Q: A lysine on one strand of the target, archaeal holo-[acyl-carrier-protein] synthase, meets both chains of this antibody Fv. These are the sequences, each chain numbered sequentially.

Target: MITIGVDIESVTRFRNIPLNENKEFYERVFTQKEIAYCTSKASPAQHFASRFCAKEACVKALLQHDPTWKLDLKHIEVRNDKHGRPSIKVVENTDIELAISMSHSLDTAIATVLATRGKK

Starting binder: VH: EVQLVESGGGLVRPGRSLRLSCTVSGFTFSKYSMSWVRQAPGKGLEWISFIRRKSQGGTKEYAASVKGRFTISRDDSKNIAYLQMNSLKTEDTAVYYCTRLLQISTPDYTVFVIEVWGQGTTVTVSS VL: DIQMTQSPSSLSASVGDRVTITCRTSQDIDDDLAWYQQKPGKAPKLLIFDADLLQTGVPSRFSGSGSGTVFTLTISSLQPEDFAAYYCQQYRRTPFTFGQGTRLEIK

The two are predicted to dock like this:
């Protein structure tokens, strides 16, 4: 079974809640590695918005496989390889394989996650 | 809530066999991979075996120190994991901990973290 | 096999002190590292996994950092109940291996 999650976010939302004034929120949602990655970029709010989208899309896709899961956004980590390609590292006892695509415009971020039950 | 209770430890002579049981409660056992870790008196921790949940093939892995002598198994209907220990040596003297594994997955690989520990059962191998 | 080396092997510290324990690995393990606390006569308890993720119920004075081959566990303000042995453990590949441990004595 394949499930799909999609999420869209305003980048302005994250500009209006800067990290240095909202540390509790950011530390609850994002891993230390995600915070380091996003703050290293010219537009941190854009990258935070994109990662938030990815986490939410991932939750939507996973809950379709098992609605009883209690998914913590911090346990869904978006990582980028040296070529900038995103992937998801998930802390959950699941056989689900995840694929992600992310995009943004000037003020909007979107992410799509495919969740496939594997047999590996 | 979540509980792992080891049993079956005791004093045994070298060359003999012993079976440890780990009875679990407070969670859906069939959804979790399990492992055994031991700690010799006054020493550090040594992982010795793990068994994947049946939905992932129920495959088993062993540390070199016990491979060929120990067998890990599980009975999901009874909520029990087992460690069959054959050809016991004095070096096998330790506290044996049953553990529940937490899965972490990436597109490239899957790893398992020792998340929950039982209280342990003591095995003494002595002549 | 991936060898794990902790430093120091023991230390004494006072309540309120900041304590740091280092774990070095013989191979790159990305962030597949856990920290455990073991009090005398008790089973180990998971503190941190994925190098820096705090396990549910663990006090926020505990933190972890590092990636690759060098990792640290930090206790920001030592409490009397933090007297214990601490172990790092890699789970990148089997056999899972532990550091030799660090004994923290409160003084």
């Amino acid at each position: 079974m394949i499930t799909i999650g999609v999420d869209i976010e305003s980048v302005t939302r994250f500009r209006n809640i800067p990290l240095n004034e909202n540390k509790e929120f950011y530390e609850r949602v994002f891993t230390q590695k995600e915070i380091a990655y996003c703050t290293s970029k010219a537009s941190p709010a854009q990258h935070f918005a994109s990662r938030f989208c990815a986490k939410e899309a991932c939750v939507k896709a996973l809950l379709q496989h098992d609605p009883t899961w209690k998914l913590d956004l911090k346990h869904i980590e978006v990582r980028n390889d040296k070529h900038g390609r995103p992937s998801i590292k998930v802390v959950e006892n699941t056989d689900i394989e995840l694929a992600i695509s992310m995009s943004h415009s000037l003020d909007t971020a979107i992410a799509t996650v495919l969740a496939t039950r594997g047999k590996k | 809530e979540v509980q792992l209770v080891e049993s079956g430890g005791g004093l045994v002579r070298p060359g003999r066999s012993l079976r440890l049981s780990c009875t679990v409660s407070g969670f859906t056992f069939s959804k979790y991979s399990m492992s055994w870790v031991r700690q010799a008196p006054g020493k550090g921790l040594e992982w010795i075996s793990f068994i994947r949940r049946k939905s992932q093939g129920g495959t088993k892995e062993y540390a070199a120190s016990v491979k060929g002598r120990f067998t890990i198994s599980r009975d999901d209907s009874k909520n029990i994991a087992y460690l069959q220990m054959n050809s016991l040596k004095t070096e096998d003297t330790a506290v044996y901990y049953c553990t529940r594994l937490l899965q972490i997955s990436t597109p490239d690989y899957t790893v398992f973290v020792i998340e929950v520990w039982g209280q342990g059962t003591t095995v003494t191998v002595s002549s | 096999d991936i060898q794990m080396t902790q430093s120091p092997s023991s230390l004494s510290a006072s309540v309120g002190d900041r304590v740091t324990i280092t774990c070095r690995t013989s191979q790159d393990i990305d962030d597949d590292l856990a920290w455990y606390q073991q009090k005398p006569g008790k089973a180990p308890k998971l503190l941190i996994f994925d190098a820096d993720l705090l396990q549910t119920g663990v006090p926020s004075r505990f933190s972890g950092s590092g990636s690759g081959t060098v990792f640290t566990l930090t206790i920001s303000s030592l409490q009397p109940e933090d007297f214990a042995a601490y172990y790092c453990q890699q789970y990148r590949r089997t056999p899972f291996t532990f550091g030799q441990g660090t004994r923290l004595e409160i003084k």

How does the binder sit?

A: That lysine, target K89, pairs with light-chain aspartates, while heavy CDR-H3 runs along its strand into the loop from E92 to D95. Every structure and binding outcome here comes from computation rather than experiment. Each round edits the reference, the best design so far.

Q: The first round makes heavy T106L and P107Y in CDR-H3, where the old residues rest on target K89 and S87. Is that likely to hurt the interaction?

A: Yes, it likely hurts badly. No dependable pose emerges. The loop may lack room for the extra bulk or need proline's rigidity.

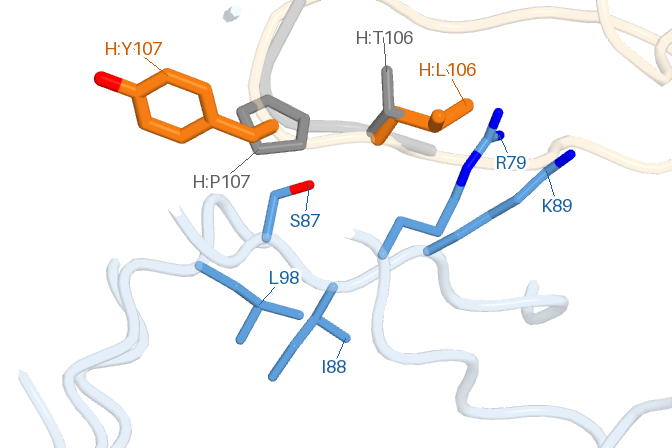
Heavy T106L and P107Y near target S87 and K89, with old side chains gray, new ones orange and target residues blue. These views use one predicted model apiece and draw its polar contacts as dashes; a bond that most other predictions lack is treated as absent in the text.

Q: Next come heavy Y32I and S105K, with light D31E and D52T. Heavy Y32 touches target N93, and S105 bonds backbone to backbone with V90. Light D31 pairs with target K33, R79 and K89 but sits near acidic E77; D52 meets Q32 and K33. Could this cost some grip?

A: No, the predicted grip tightens, and this becomes the reference. Heavy K105 keeps the backbone bond and adds a salt bridge to target E97. Light E31 keeps K33 and R79 and escapes E77, though it and light D32 lose K89. Heavy I32 still touches N93; light T52 keeps only Q32. Better charge matching may explain the gain, but no edit is isolated.

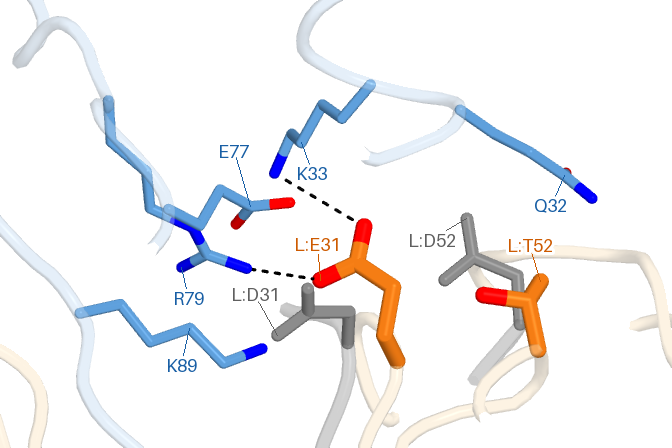
Light D31E and D52T near target Q32, K33, E77, R79 and K89.

Q: Light D50, in CDR-L2, forms a salt bridge with target K89. Which way does affinity move with D50L?

A: Sharply downward, by prediction. Leucine touches K89 but cannot balance its charge, the likely cause. Heavy Q103 also loses its backbone bond to target E92.

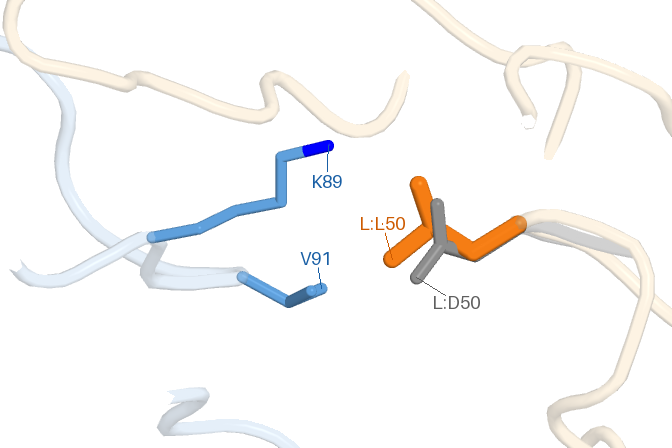
Light D50L beside target K89 and V91.

Q: Heavy I104 lies against target K89 and V91. Does I104Y reduce affinity?

A: No, predicted affinity stays about level, so the reference stands. Tyrosine covers the same residues. Heavy L102 gains contact with target E92 while Q103 loses its bonds there, possibly an even trade.

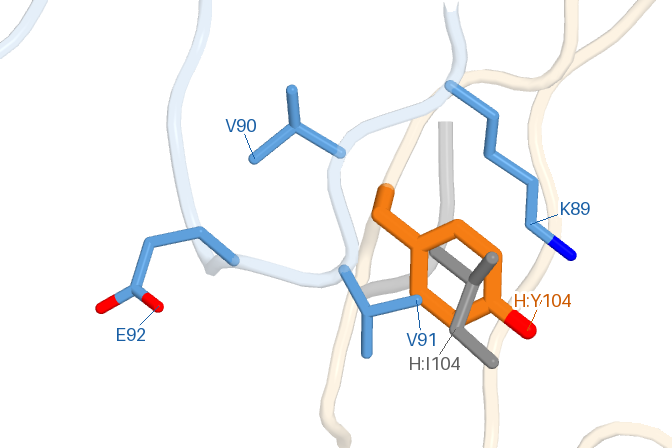
Heavy I104Y beside target K89, V91 and E92.

Q: Heavy S55, in CDR-H2, hydrogen-bonds to target D95, and light framework F49 leans on V91. Do S55P and F49Y compromise recognition?

A: Yes, predicted recognition suffers greatly. Light Y49 keeps V91 and bonds to target H75, while heavy P55 trades D95 for a backbone bond to K120. Losing serine's hydroxyl may matter, though either edit could be responsible.

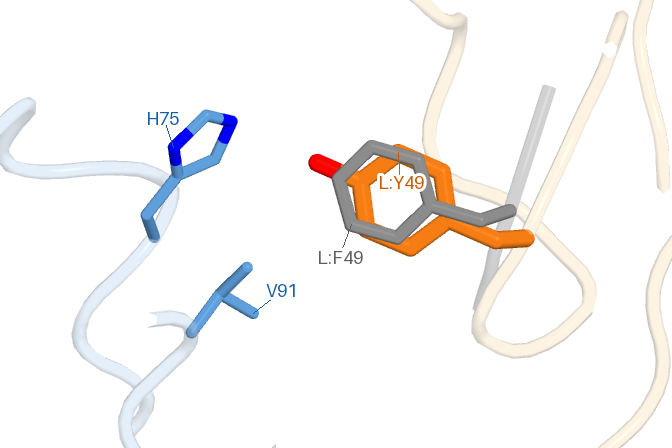
Light F49Y beside target H75 and V91.

Q: Comment on whether heavy S55W with K105L favours binding. The old side chains hold target D95 and E97.

A: The pair strongly disfavours predicted binding, leaving the placement uncertain. Two acidic target residues would lose their polar partners, a plausible cause.

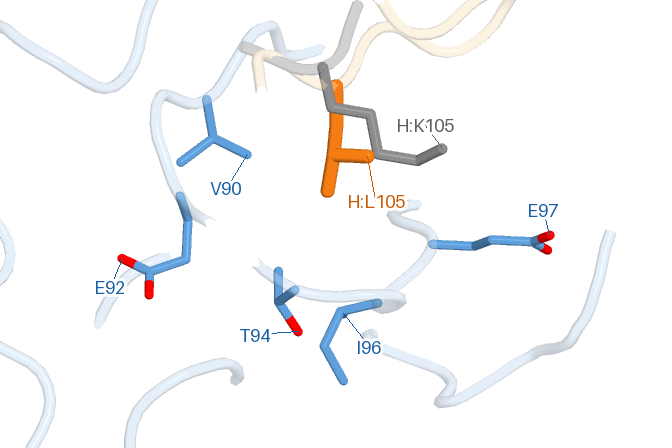
Heavy K105L near target V90, E92 and E97.

Q: Light L53, in CDR-L2, rests against target K74. Is L53K likely to hurt?

A: Yes, severely, as the modelled complex no longer settles. A positive charge beside K74 probably brings repulsion where leucine offers nonpolar contact.

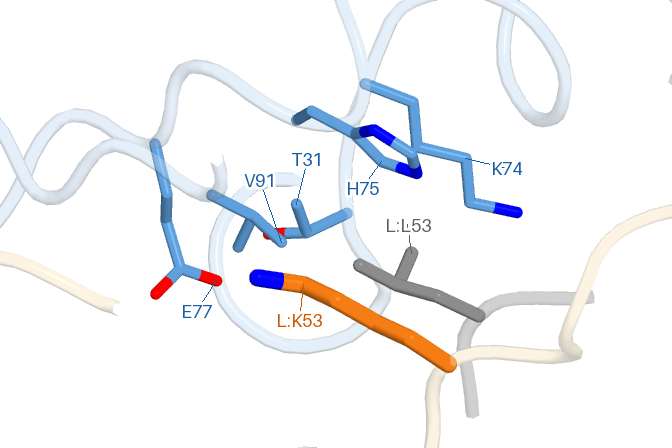
Light L53K near target K74, H75 and E77.

Q: Could light F49W, replacing the ring on target V91, cost some grip?

A: Yes, the predicted grip loosens drastically, with no trustworthy pose. Tryptophan may be too large for this space.

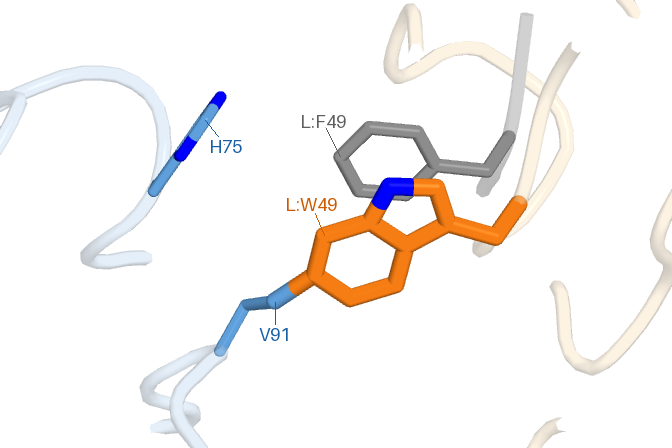
Light F49W beside target H75 and V91.

Q: Which way does affinity move with heavy S55Y, replacing the serine bonded to target D95?

A: Downward, in the prediction. Tyrosine only grazes D95, heavy R53 loses its salt bridge there, and Q103 loses its bonds to target E92. The ring seems to disturb neighbouring contacts as well as its own.

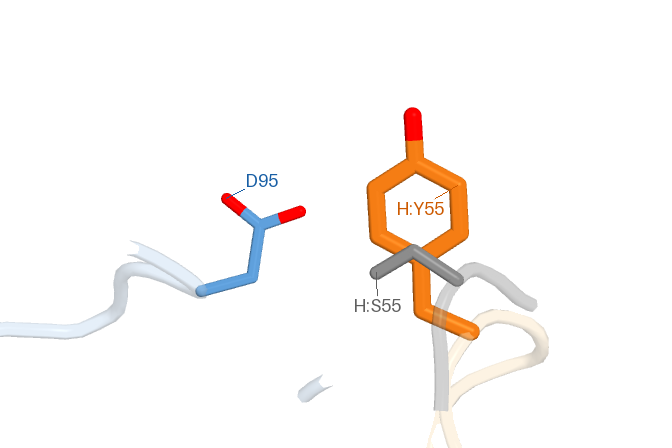
Heavy S55Y beside target D95.

Q: Heavy I32, in CDR-H1, touches target N93, and light L53 touches K74. Do heavy I32L and light L53Y reduce affinity?

A: Yes, predicted affinity falls steeply. Without a reliable structure, the contacts cannot say which change of shape matters.

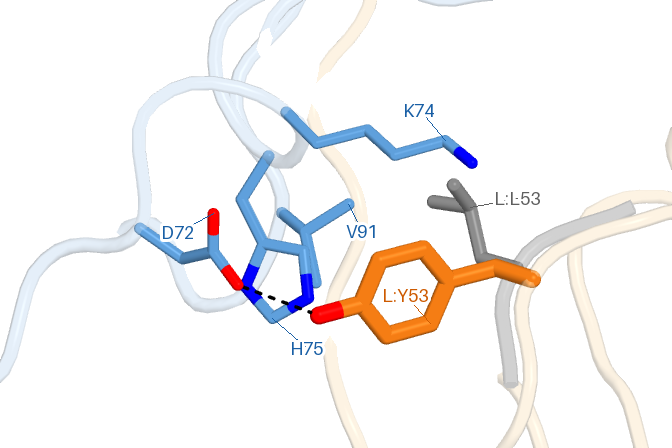
Light L53Y near target K74, H75 and V91.

Q: Now take heavy R53Y, K105M and T106H, with light D50R. Heavy R53 holds target T94 and D95, K105 holds V90 and E97, and both T106 and light D50 meet K89. Is recognition compromised?

A: Yes, heavily, in the model, which finds no convincing arrangement. Three salt bridges lose a partner and an arginine lands by K89, so charge mismatch is a likely contributor.

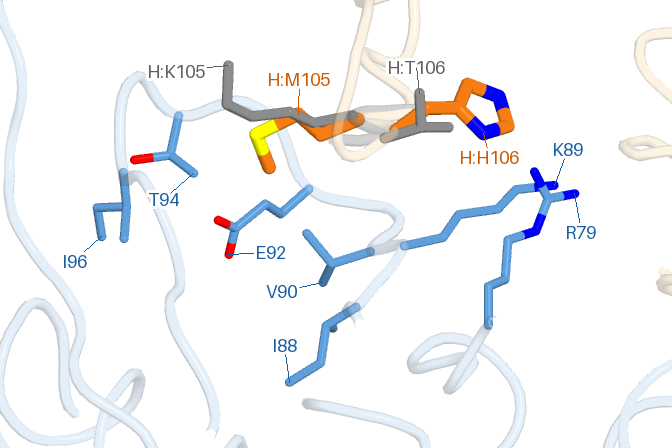
Heavy K105M and T106H laid onto the reference pose, near target I88, K89 and V90.

Q: Comment on heavy T106S with light F49L, whose old side chains touch target K89 and V91 respectively.

A: The pair favours predicted binding and becomes the reference. Light L49 keeps V91, heavy S106 just brushes I88 and K89, and heavy K105 now lies against V90. Smaller side chains may let the chains seat better, though neither edit earns separate credit.

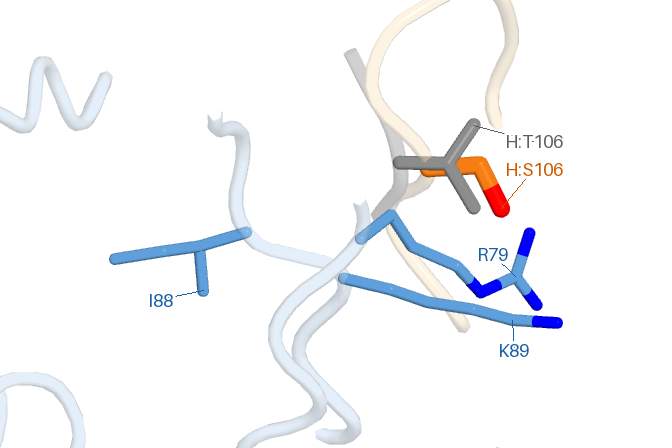
Heavy T106S beside target R79, I88 and K89.

Q: Are heavy K105R, P107A and Y109G, with light E31D, likely to hurt? Heavy K105 holds target V90 and E97, P107 covers S87 and I88, and Y109 has no lasting contact. Light E31 pairs with K33 and R79.

A: Yes, they likely hurt. Heavy R105 keeps E97 and G109 makes no steady contact, but A107 scarcely reaches S87 and I88. Light D31 swaps R79 for K89 and again approaches E77. Thinner packing and repulsion could both contribute.

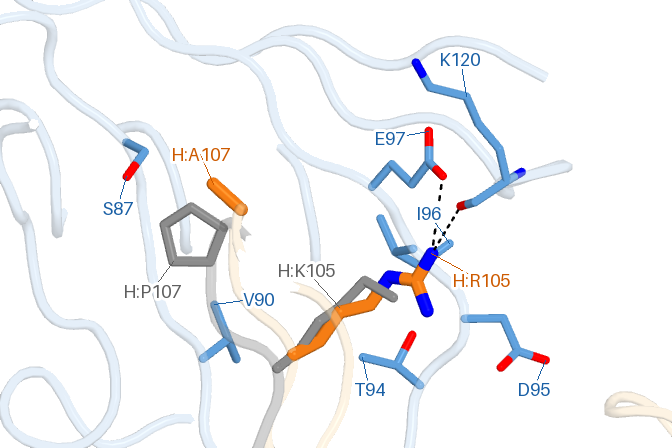
Heavy K105R and P107A near target S87, V90, D95 and E97.

Q: Could heavy Q103Y, I104T, K105Q and P107F cost some grip? Q103 bonds with target E92, N93 and T94, while the others span S87 to V91 and reach E97.

A: Yes, the predicted grip loosens greatly and the pose becomes doubtful. Changing so much of CDR-H3 probably disrupts its fit along the strand.

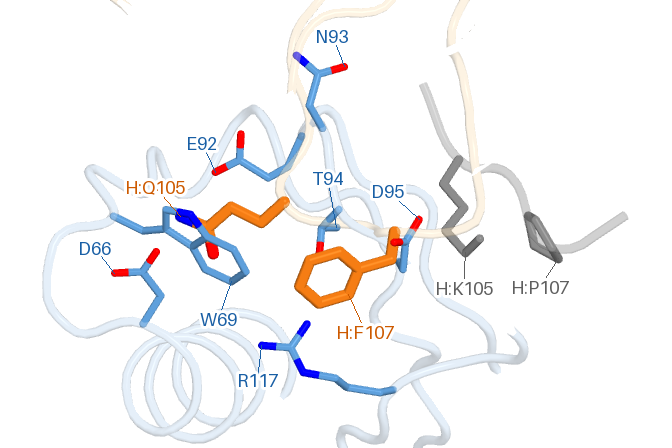
Heavy K105Q and P107F laid onto the reference pose, with target E92, N93, T94 and D95.

Q: Light T94, in CDR-L3, makes no steady target contact. Which way does affinity move with T94S?

A: Upward, by prediction, making this the reference. Serine also stays off the target, but heavy L101 gains a backbone bond to target N93. Any effect is presumably indirect, and the contacts do not show how.

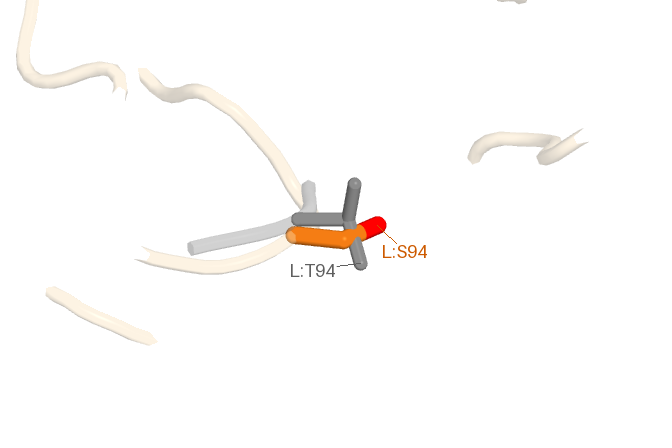
Light T94S, with no target residue close enough to draw.

Q: Do heavy S55Y, L101T and P107W, with light D50W, reduce affinity? In order, the old residues meet target D95, N93, S87 with I88, and K89.

A: Yes, predicted affinity drops far, and no credible complex forms. S55Y already does harm alone, and losing the charge facing K89 probably adds to it.

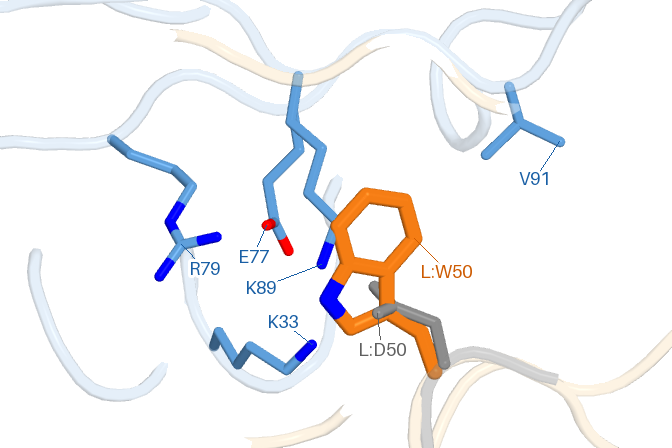
Light D50W laid onto the reference pose, near target K33, E77, K89 and V91.

Q: Heavy I32 touches target N93, while light D30 now has no steady contact. Do heavy I32V and light D30T compromise recognition?

A: No, predicted recognition is about the same, and the reference stays. Heavy V32 only skims N93 and light T30 remains out of contact, suggesting that neither position carries much here.

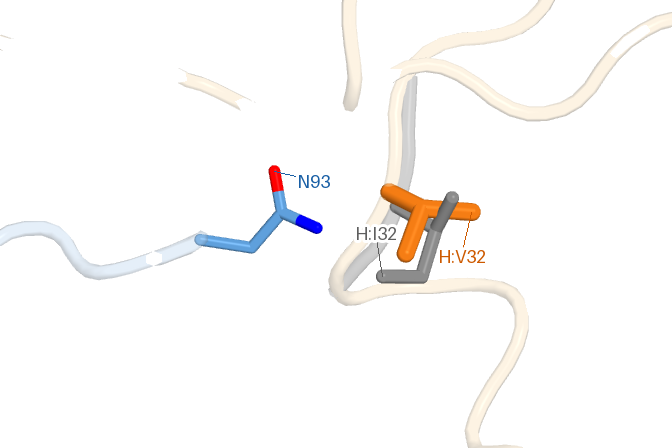
Heavy I32V beside target N93.

Q: Which design is best overall?

A: The one carrying heavy Y32I, S105K and T106S with light D31E, F49L, D52T and T94S. Its predicted binding is far better than the start's, with a confidently modelled interface.

Final binder: VH: EVQLVESGGGLVRPGRSLRLSCTVSGFTFSKISMSWVRQAPGKGLEWISFIRRKSQGGTKEYAASVKGRFTISRDDSKNIAYLQMNSLKTEDTAVYYCTRLLQIKSPDYTVFVIEVWGQGTTVTVSS VL: DIQMTQSPSSLSASVGDRVTITCRTSQDIDEDLAWYQQKPGKAPKLLILDATLLQTGVPSRFSGSGSGTVFTLTISSLQPEDFAAYYCQQYRRSPFTFGQGTRLEIK

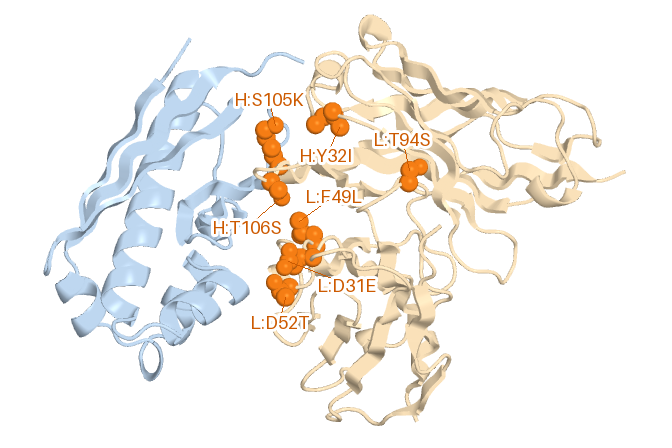
The final complex, with the target pale blue, the binder pale orange and changed side chains as orange spheres.

Q: What does this target want from a binder?

A: The predictions favour a CDR-H3 that follows the target's strand and loop: heavy Q103 bonding with E92 to T94, K105 bonding to V90's backbone and pairing with E97, and P107 covering S87 and I88. Heavy L102, I104 and light L49 supply nonpolar contact around target V91, with tyrosine tolerated at 104.

They also favour matched charges, with light D50 facing target K89, light E31 facing R79, and heavy R53 beside a small, hydrogen-bonding S55 at D95. Light 53 suits leucine against target K74.

They argue against uncharged leucine at light 50, lysine at light 53, tryptophan at light 49 and tyrosine at heavy 55. Bulk at heavy 106 and 107 also looks unfavourable, though that evidence comes only from combined edits.